Researcher: The target is a gamma-carboxymuconolactone decarboxylase-like protein from an unclassified Nocardioides.

Target sequence: MEYLSERFPEVADAYRDQFRRTVELDGPLSPRIRELVLLGAYAATRQPRAFALHCERALRSGCDVDEVRQAVLLTLGASATLEWVVDALRSVDEIHQRVTDGEAVVPE

Starting nanobody, numbered sequentially: EVQLQASGGGLVQAGGSLRLSCAASRSDVKIYLMGWYRQAPGKQRELVASINSDGVPFYPDSVKGRFAISRDNAENTVYLQMNSLKPEDTAVYYCNTETYSGEEFWGQGTQVTVSS

This is the structural model for those sequences.
């Protein structure tokens, strides 16, 4: 994103604005459910940094850790490989422990 | 851009109570999470409580049962009621907000000191 902001600032601005409008869209899904949908997508598309950040947000917003595990497990066989699902689940365990201890998720 | 104004800190005896408040200055930014963190000298900043836009709170184990977080969405304000305070609760308390897109904003902090 930094490269895009420096070289093509109008494109970077449009991309950030598109994402903001999408996640802020009013609709029937509660914010908690929206986080679970995003977690499934990030697990399935191999975005470990985004996954870790949104996993922390889901837990801080009252998602049960088993809901997060289920969102990840549902990607198995759809588009995510077993290895990636296992890696994501291990990240959920680590993040859950840190959040329960009041620690920040590393890295943010 | 969200600016945060926190208040309510001070000195209190062990077993006492304090109420912190933090008002966000902008209503045109959709704030998803509001919360409180604290940092004691020589320690890492730690989460104290958070609350989402539907009013669902989260507490780590160290404060569960003693602290209560609430928010007023109309006023963009978050509150932290701290009961049964202990000397180990002594820290600078920071309010924090996070938008739906993950952008974070931090207050300047307010000192809470619990004497034995």
């Amino acid at each position: 994103m930094e490269y895009l902001s420096e070289r093509f600032p109008e494109v970077a601005d449009a991309y950030r604005d598109q994402f903001r409008r999408t996640v802020e869209l009013d609709g029937p899904l509660s914010p908690r459910i929206r986080e679970l949908v995003l977690l499934g997508a990030y697990a399935a598309t191999r975005q470990p940094r985004a996954f870790a950040l949104h996993c922390e947000r889901a837990l801080r917003s009252g998602c049960d850790v088993d809901e997060v595990r289920q969102a990840v497990l549902l990607t198995l066989g759809a588009s995510a490989t077993l290895e990636w699902v296992v890696d994501a689940l291990r990240s959920v365990d680590e993040i859950h422990q840190r959040v329960t201890d009041g620690e920040a998720v590393v890295p943010e | 851009e969200v600016q945060l104004q926190a208040s309510g800190g001070g000195l209190v005896q062990a077993g006492g109570s304090l109420r912190l408040s933090c008002a966000a200055s902008r209503s045109d930014v959709k704030i998803y999470l509001m919360g409180w963190y604290r940092q004691a000298p020589g320690k890492q900043r730690e989460l104290v409580a958070s609350i989402n836009s539907d009013g669902v709170p989260f507490y780590p184990d160290s404060v569960k049962g003693r602290f209560a977080i609430s928010r007023d969405n109309a006023e963009n304000t978050v509150y932290l009621q701290m009961n049964s305070l202990k000397p180990e609760d002594t820290a600078v308390y920071y309010c924090n907000t996070e938008t739906y897109s993950g952008e974070e904003f931090w207050g300047q902090g307010t000192q809470v000191t619990v004497s034995s």

Modeller: The structures are computed, and every effect on binding comes from a calculation rather than an experiment.

Researcher: Round 1 changes T to D at position 99 and G to A at 102, both in CDR3. The T99 backbone hydrogen-bonds to target R57, which binder G102 grazes. Does the variant retain, exceed or fall short of the starting binding?

Modeller: It is predicted to retain it, so the start remains the incumbent. D99 keeps the backbone bond, A102 packs against target R57, and binder D99 and E103 form salt bridges with target R20. These may be too exposed to water to add much.

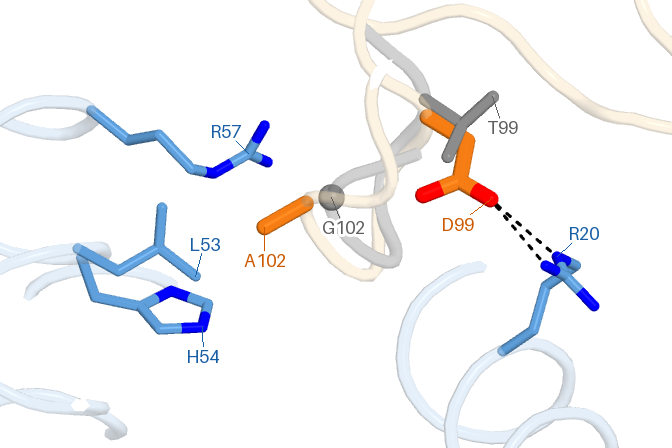
T to D at 99 and G to A at 102 near target R20 and R57, with old side chains gray, new ones orange and target residues blue. In every panel, a dashed line is a polar contact in that particular model; the description keeps to bonds found in a majority of the models.

Researcher: Round 2 changes F to L at 58, T to I at 99 and Y to S at 100. F58, in CDR2, rests on target R60 and V99. Y100 covers target V23 and P31 and, like T99, bonds to target R57 through its backbone. Would this strengthen the grip?

Modeller: No, the predicted grip weakens. The variant has no reliable placement, so lost packing at 58 and 100 is only a guess.

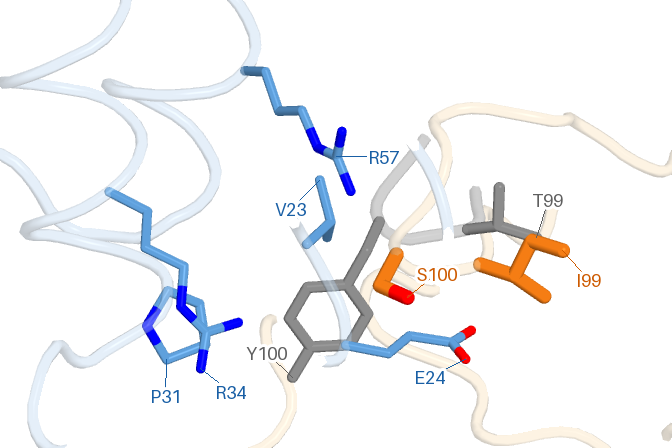
Y to S at 100 and T to I at 99 near target V23, P31 and R57.

Researcher: Round 3 changes L to R at 33, Y to T at 100 and S to G at 101. L33, in CDR1, lies against target R60 and S61, Y100 against target V23 and P31, and S101 against target F19. Is this a weaker binder?

Modeller: Yes, weaker in the prediction, again with an uncertain placement. An arginine beside target R60 could be repelled, but the mutations cannot be separated.

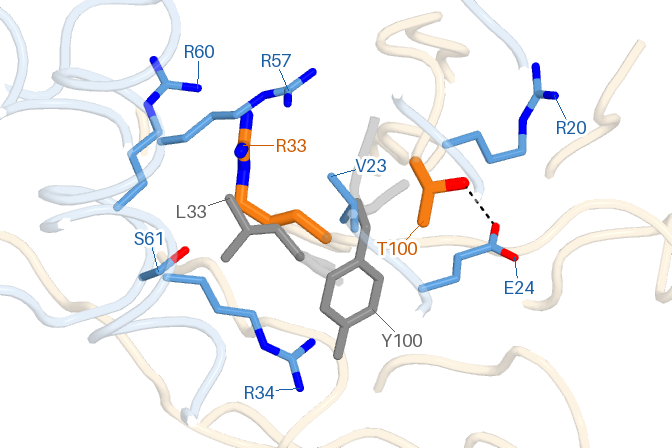
Y to T at 100 and L to R at 33 near target V23, R57 and R60.

Researcher: Round 4 changes Y to S at 32 and F to L at 58. Y32 packs against target P31, R57 and S61, also hydrogen-bonding to that serine; F58 meets target R60 and V99. Does this outperform the incumbent?

Modeller: No, they are predicted to perform alike, and the incumbent stays. S32 makes no lasting contact and L58 keeps only target V99. Binder L47 leaves target R60 while binder S50 engages it more, perhaps compensating. Neither ring seems indispensable here.

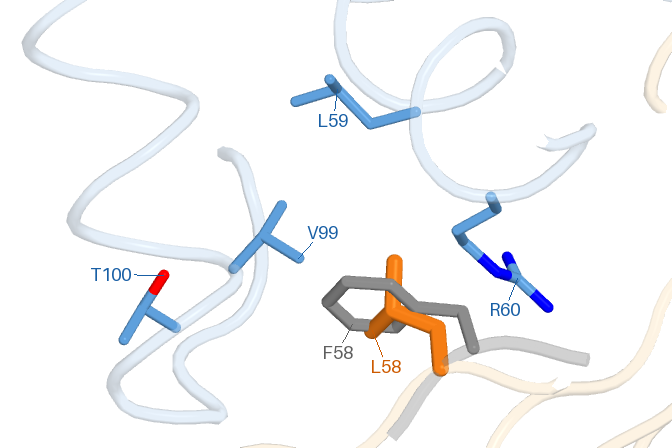
F to L at 58 near target R60 and V99.

Researcher: Round 5 changes Y to F at 32, M to R at 34 and T to S at 99. Y32 meets target P31, R57 and S61, the T99 backbone bonds to target R57, and M34 has no stable target contact. How does binding compare?

Modeller: It is expected to fall short, with no dependable pose. Position 34 usually faces the nanobody core, so a charge there might disturb the fold.

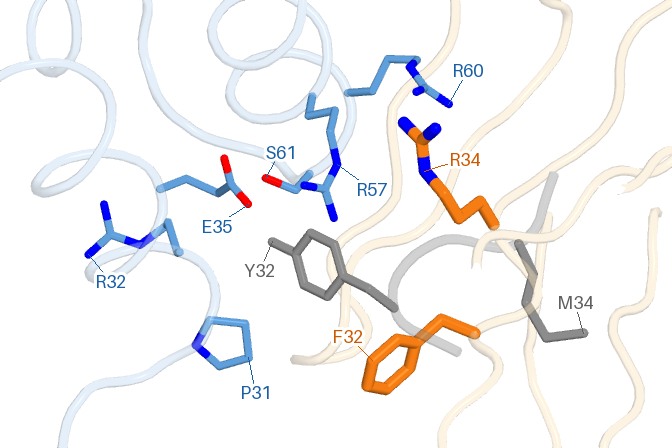
Y to F at 32 and M to R at 34, overlaid on the earlier pose, near target P31, R57 and S61.

Researcher: Round 6 changes Y to F at 32, N to S at 52 and Y to E at 100. Y32 and N52 both hydrogen-bond to target S61, and Y100 covers target V23 and P31. Would the grip tighten?

Modeller: No, predicted binding stays roughly level, and the incumbent stands. F32 preserves the ring's packing and S52 still touches target S61, so those hydrogen bonds look dispensable. E100 trades its packing for a salt bridge with target R34, possibly an even exchange.

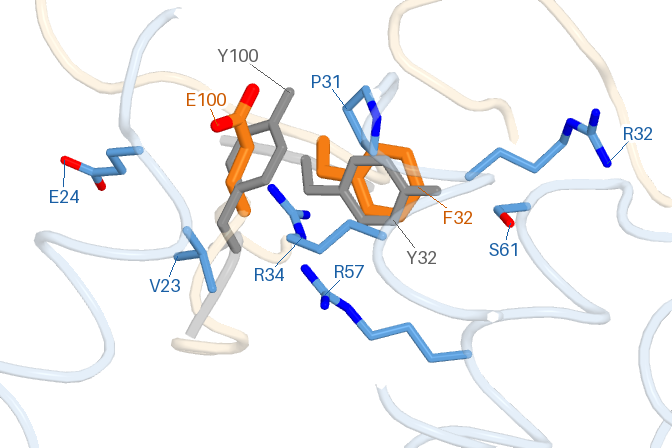
Y to F at 32 and Y to E at 100 near target P31, R34 and S61.

Researcher: Round 7 changes V to G at 56, P to T at 57 and E to Y at 104. V56 brushes target S61 and G62, while P57 and E104 have no consistent target contact. Does this weaken binding?

Modeller: No, it is predicted to bind more strongly and becomes the incumbent. Y104 packs on target V106 and binder D54 reaches target P31, though binder Y37 loses its bond to target R60. G56 and T57 only skim the surface. The ring's nonpolar contact plausibly helps, but so might a more flexible CDR2.

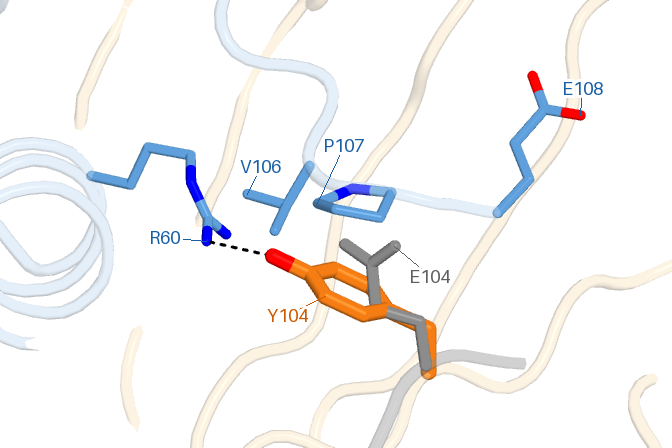
E to Y at 104 near target R60, V106 and P107.

Researcher: Round 8 changes S to T at 50 and Y to Q at 100. S50 hydrogen-bonds to the target R60 backbone. Y100 now contacts target V23, E24, P31 and R57. Does the variant outperform the incumbent?

Modeller: Yes, it outperforms in the prediction, and both mutations carry forward. T50 keeps the bond and adds packing on target R60. Q100 still meets target V23, P31 and R57, and gains a hydrogen bond to the target P31 backbone. Each seems to combine packing with polar anchoring, though their shares are unknown.

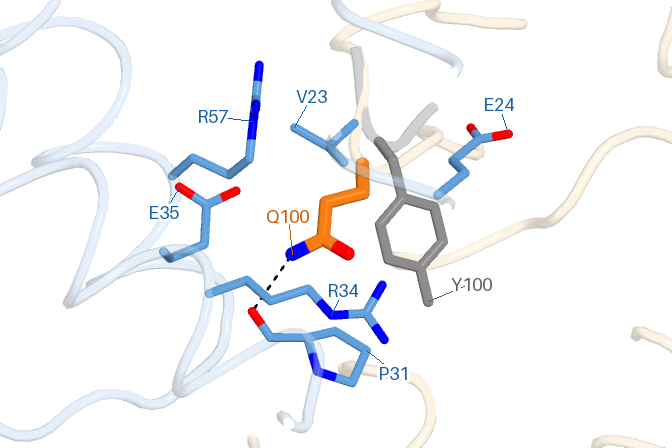
Y to Q at 100 near target V23, P31 and R57.

Researcher: Round 9 changes T to I at 50, G to S at 102 and Y to S at 104. T50 and Y104 hydrogen-bond to target R60, Y104 also covers target V106 and P107, and binder G102 grazes target R57. Is binding retained?

Modeller: It is predicted to fall far short. S102 bonds to target R57, but I50 and S104 make only glancing contact, and binder L47 loses its backbone bond to target G102. Removing both hydroxyl bonds to target R60, along with the ring, probably outweighs the gains.

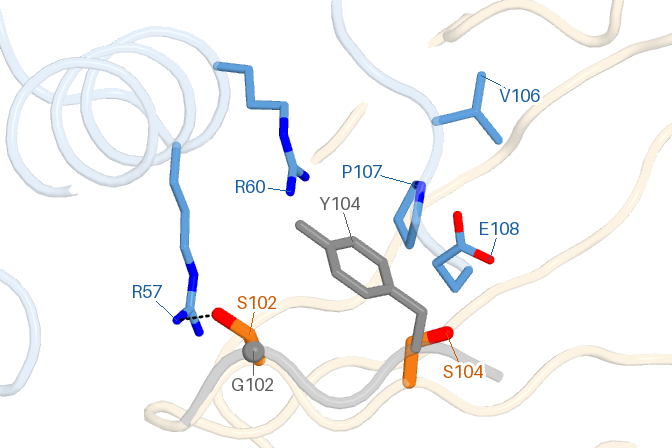
Y to S at 104 and G to S at 102 near target R57, R60 and V106.

Researcher: Round 10 changes Y to L at 32, G to H at 56 and Y to L at 104. Y32 rests on target P31 and S61, G56 skims target S61 and G62, and Y104 holds target R60, V106 and P107. Would this strengthen the grip?

Modeller: No, the modelled grip is much weaker. L32 keeps only target P31, L104 only target V106, and H56 makes little contact. Binder Q100 also loses its bond to target P31. Leucine may lack the reach and hydroxyl useful at 104.

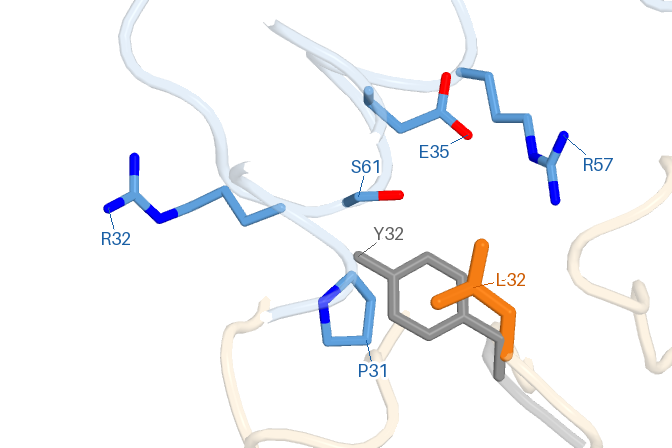
Y to L at 32 near target P31, R57 and S61.

Researcher: Round 11 changes N to A at 52, S to D at 53 and T to A at 57. N52 packs against target S61 and bonds to its backbone, S53 has no regular contact, and T57 brushes target G62. Is this a weaker binder?

Modeller: No, a stronger one by prediction, and the new incumbent. A52 still packs on target S61, while D53 and A57 hardly touch the target. Binder Y32 regains packing on target R57 and binder Q100 bonds to target E35. A trimmer CDR2 may let the other loops settle better.

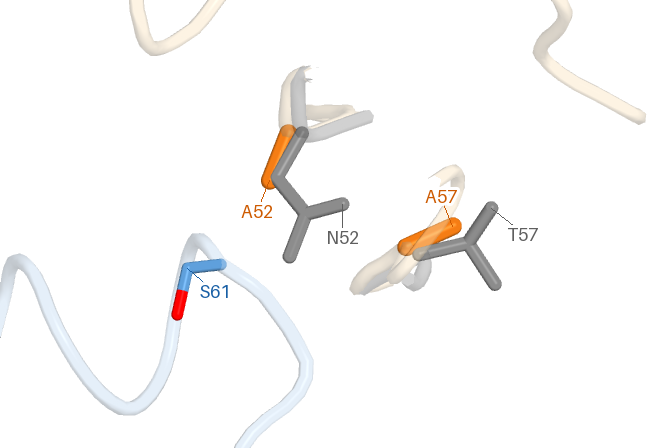
N to A at 52 and T to A at 57 near target S61.

Researcher: Round 12 changes F to I at 58 and Y to D at 104. F58 lies on target L59, R60 and V99; Y104 bonds to target R57 and covers target V106 and P107. Does this outperform the incumbent?

Modeller: No, it is predicted to underperform. I58 keeps the same partners, but D104 merely grazes target V106, and binder K30 lets go of target E24. Losing the ring at 104 is the likelier cause.

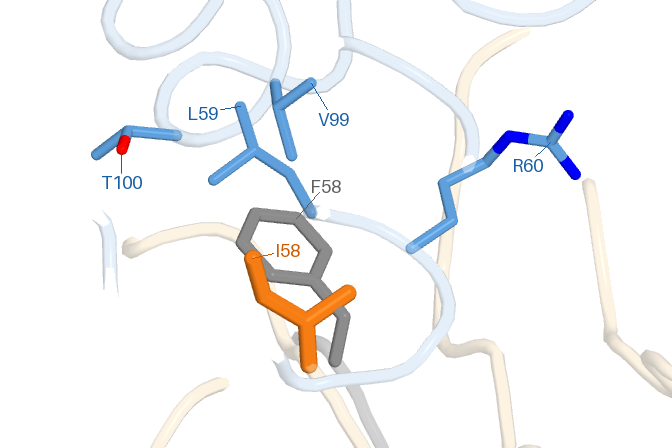
F to I at 58 near target L59, R60 and V99.

Researcher: Round 13 changes L to H at 33 and A back to N at 52. Both old residues pack on target S61, and L33 also on target R60. How does binding compare?

Modeller: It falls far short in the prediction, with no trustworthy pose. Earlier incumbents accommodate N52, so suspicion falls on replacing nonpolar L33 with a polar ring.

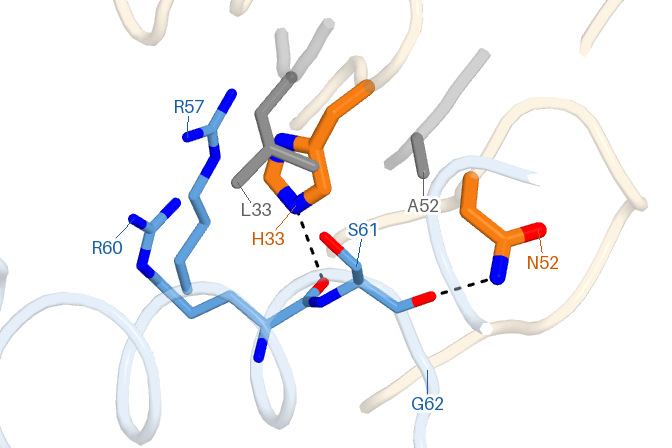
L to H at 33 and A to N at 52 near target R60 and S61.

Researcher: Round 14 changes T to P at 50, G to L at 56 and S to G at 101. T50 bonds to the target R60 backbone, G56 skims target S61 and G62, and S101 now rests on target R20. Would the grip tighten?

Modeller: No, it is expected to loosen greatly. P50 packs on target R60 without the bond, and L56 adds little. The G101 backbone bonds to target E24, which binder K30 releases, and binder D61 nears the like-charged target D101. Proline may also distort its strand.

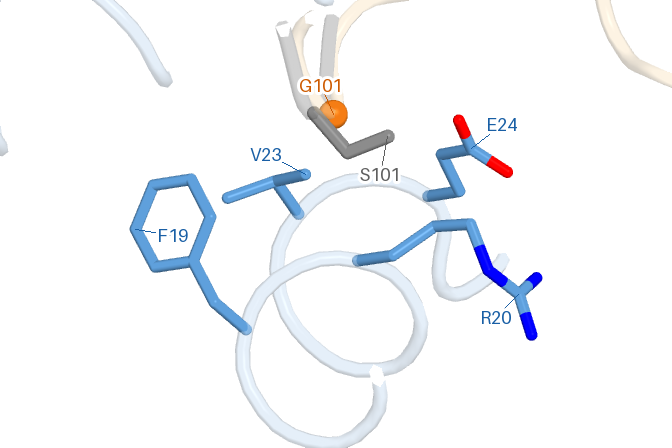
S to G at 101 near target R20 and E24.

Researcher: Round 15 changes K to R at 30 and S to F at 101. K30 packs on target E24, bonds to its backbone and forms a salt bridge with target D26. S101 touches target R20. Does binding weaken?

Modeller: Yes, predicted binding is weaker. F101 packs on target F19 and R20, but binder R30 only brushes target E24. Keeping the positive charge apparently does not preserve lysine's fit.

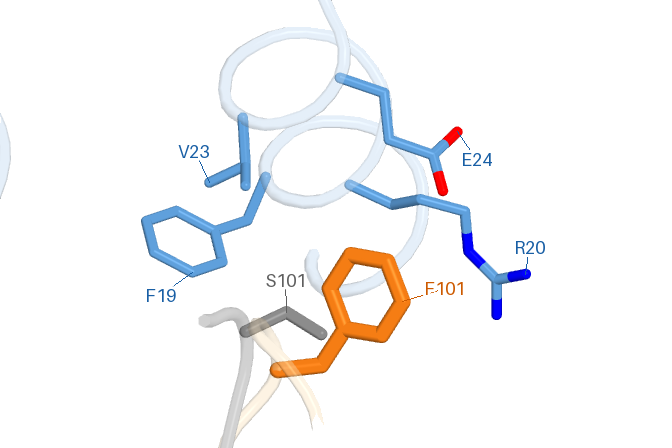
S to F at 101 near target F19 and R20.

Researcher: Round 16 changes Y to L at 32, I to R at 51 and G to S at 56. Y32 spans target P31, E35, R57 and S61; I51 grazes target R60, and G56 target S61 and G62. Does this outperform the incumbent?

Modeller: No, it is predicted to underperform badly. L32 keeps only target R57, R51 has no lasting contact, and S56 remains marginal. Since round 4 tolerates lost contacts at 32, a charge at the usually buried position 51, or losing glycine's flexibility, may matter more.

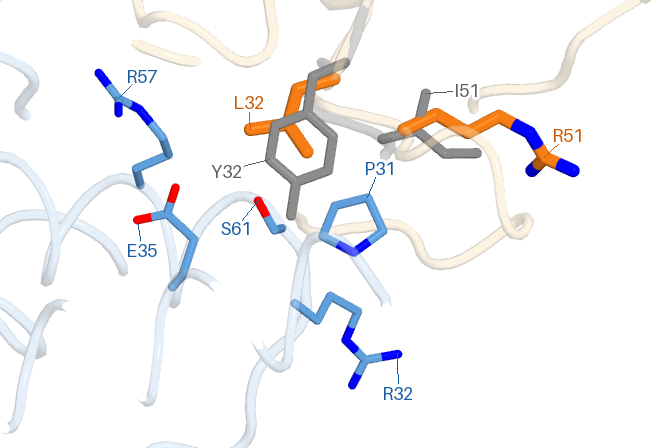
Y to L at 32 and I to R at 51 near target P31, R57 and S61.

Researcher: Round 17 changes T back to S at 50 and Q back to Y at 100. T50 packs and bonds at target R60. Q100 packs on target V23 and P31 and bonds to target P31 and E35. Is binding retained?

Modeller: It is predicted to fall short. S50 keeps both kinds of contact. Y100 keeps the packing and bonds to target R57 through its backbone, but loses both glutamine bonds. That points toward Q100 without isolating it.

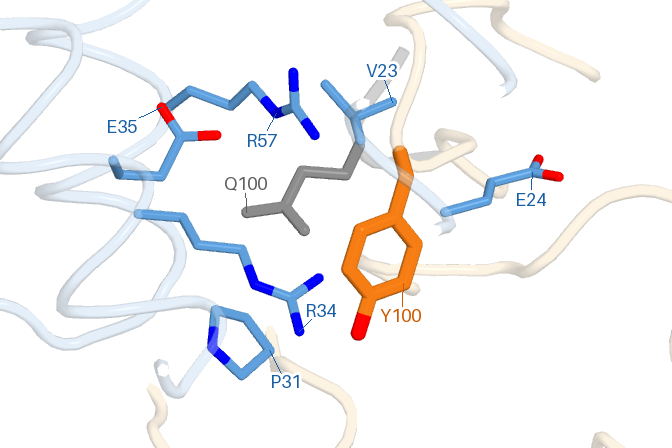
Q to Y at 100 near target V23, P31 and E35.

Researcher: Which design is best overall?

Modeller: The round 11 design, carrying T50, A52, D53, G56, A57, Q100 and Y104. It is predicted to bind far better than the start, with moderate confidence in its interface.

Final sequence: EVQLQASGGGLVQAGGSLRLSCAASRSDVKIYLMGWYRQAPGKQRELVATIADDGGAFYPDSVKGRFAISRDNAENTVYLQMNSLKPEDTAVYYCNTETQSGEYFWGQGTQVTVSS

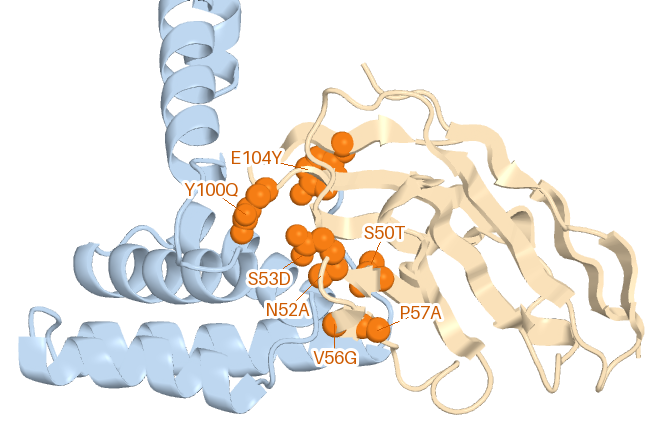
The final complex, with the target pale blue, the binder pale orange and side chains that differ from the start as orange spheres.

Researcher: What does this target want from a binder?

Modeller: The predictions favor surrounding the target helix bearing R57, R60 and S61. On the binder, that means nonpolar L33, a small hydroxyl side chain at 50, a hydrophobic one at 58, and acidic E98, never varied, pairing with both arginines. Around that centre, they favor binder K30 at target E24 and D26, binder Q100 at target P31 and E35, and binder Y104 over target V106 and P107. Framework residues L47 and D61 add backbone bonds to target G102 and T100, and small residues suit binder positions 52, 56 and 57.

Most mutations come in groups, so the cautions are tentative. The predictions disfavor polar replacements at binder position 33, arginine at 30, 34 or 51, and leucine at 32, as well as giving up the hydroxyl at 50, the glycine at 56 or the tyrosine at 104.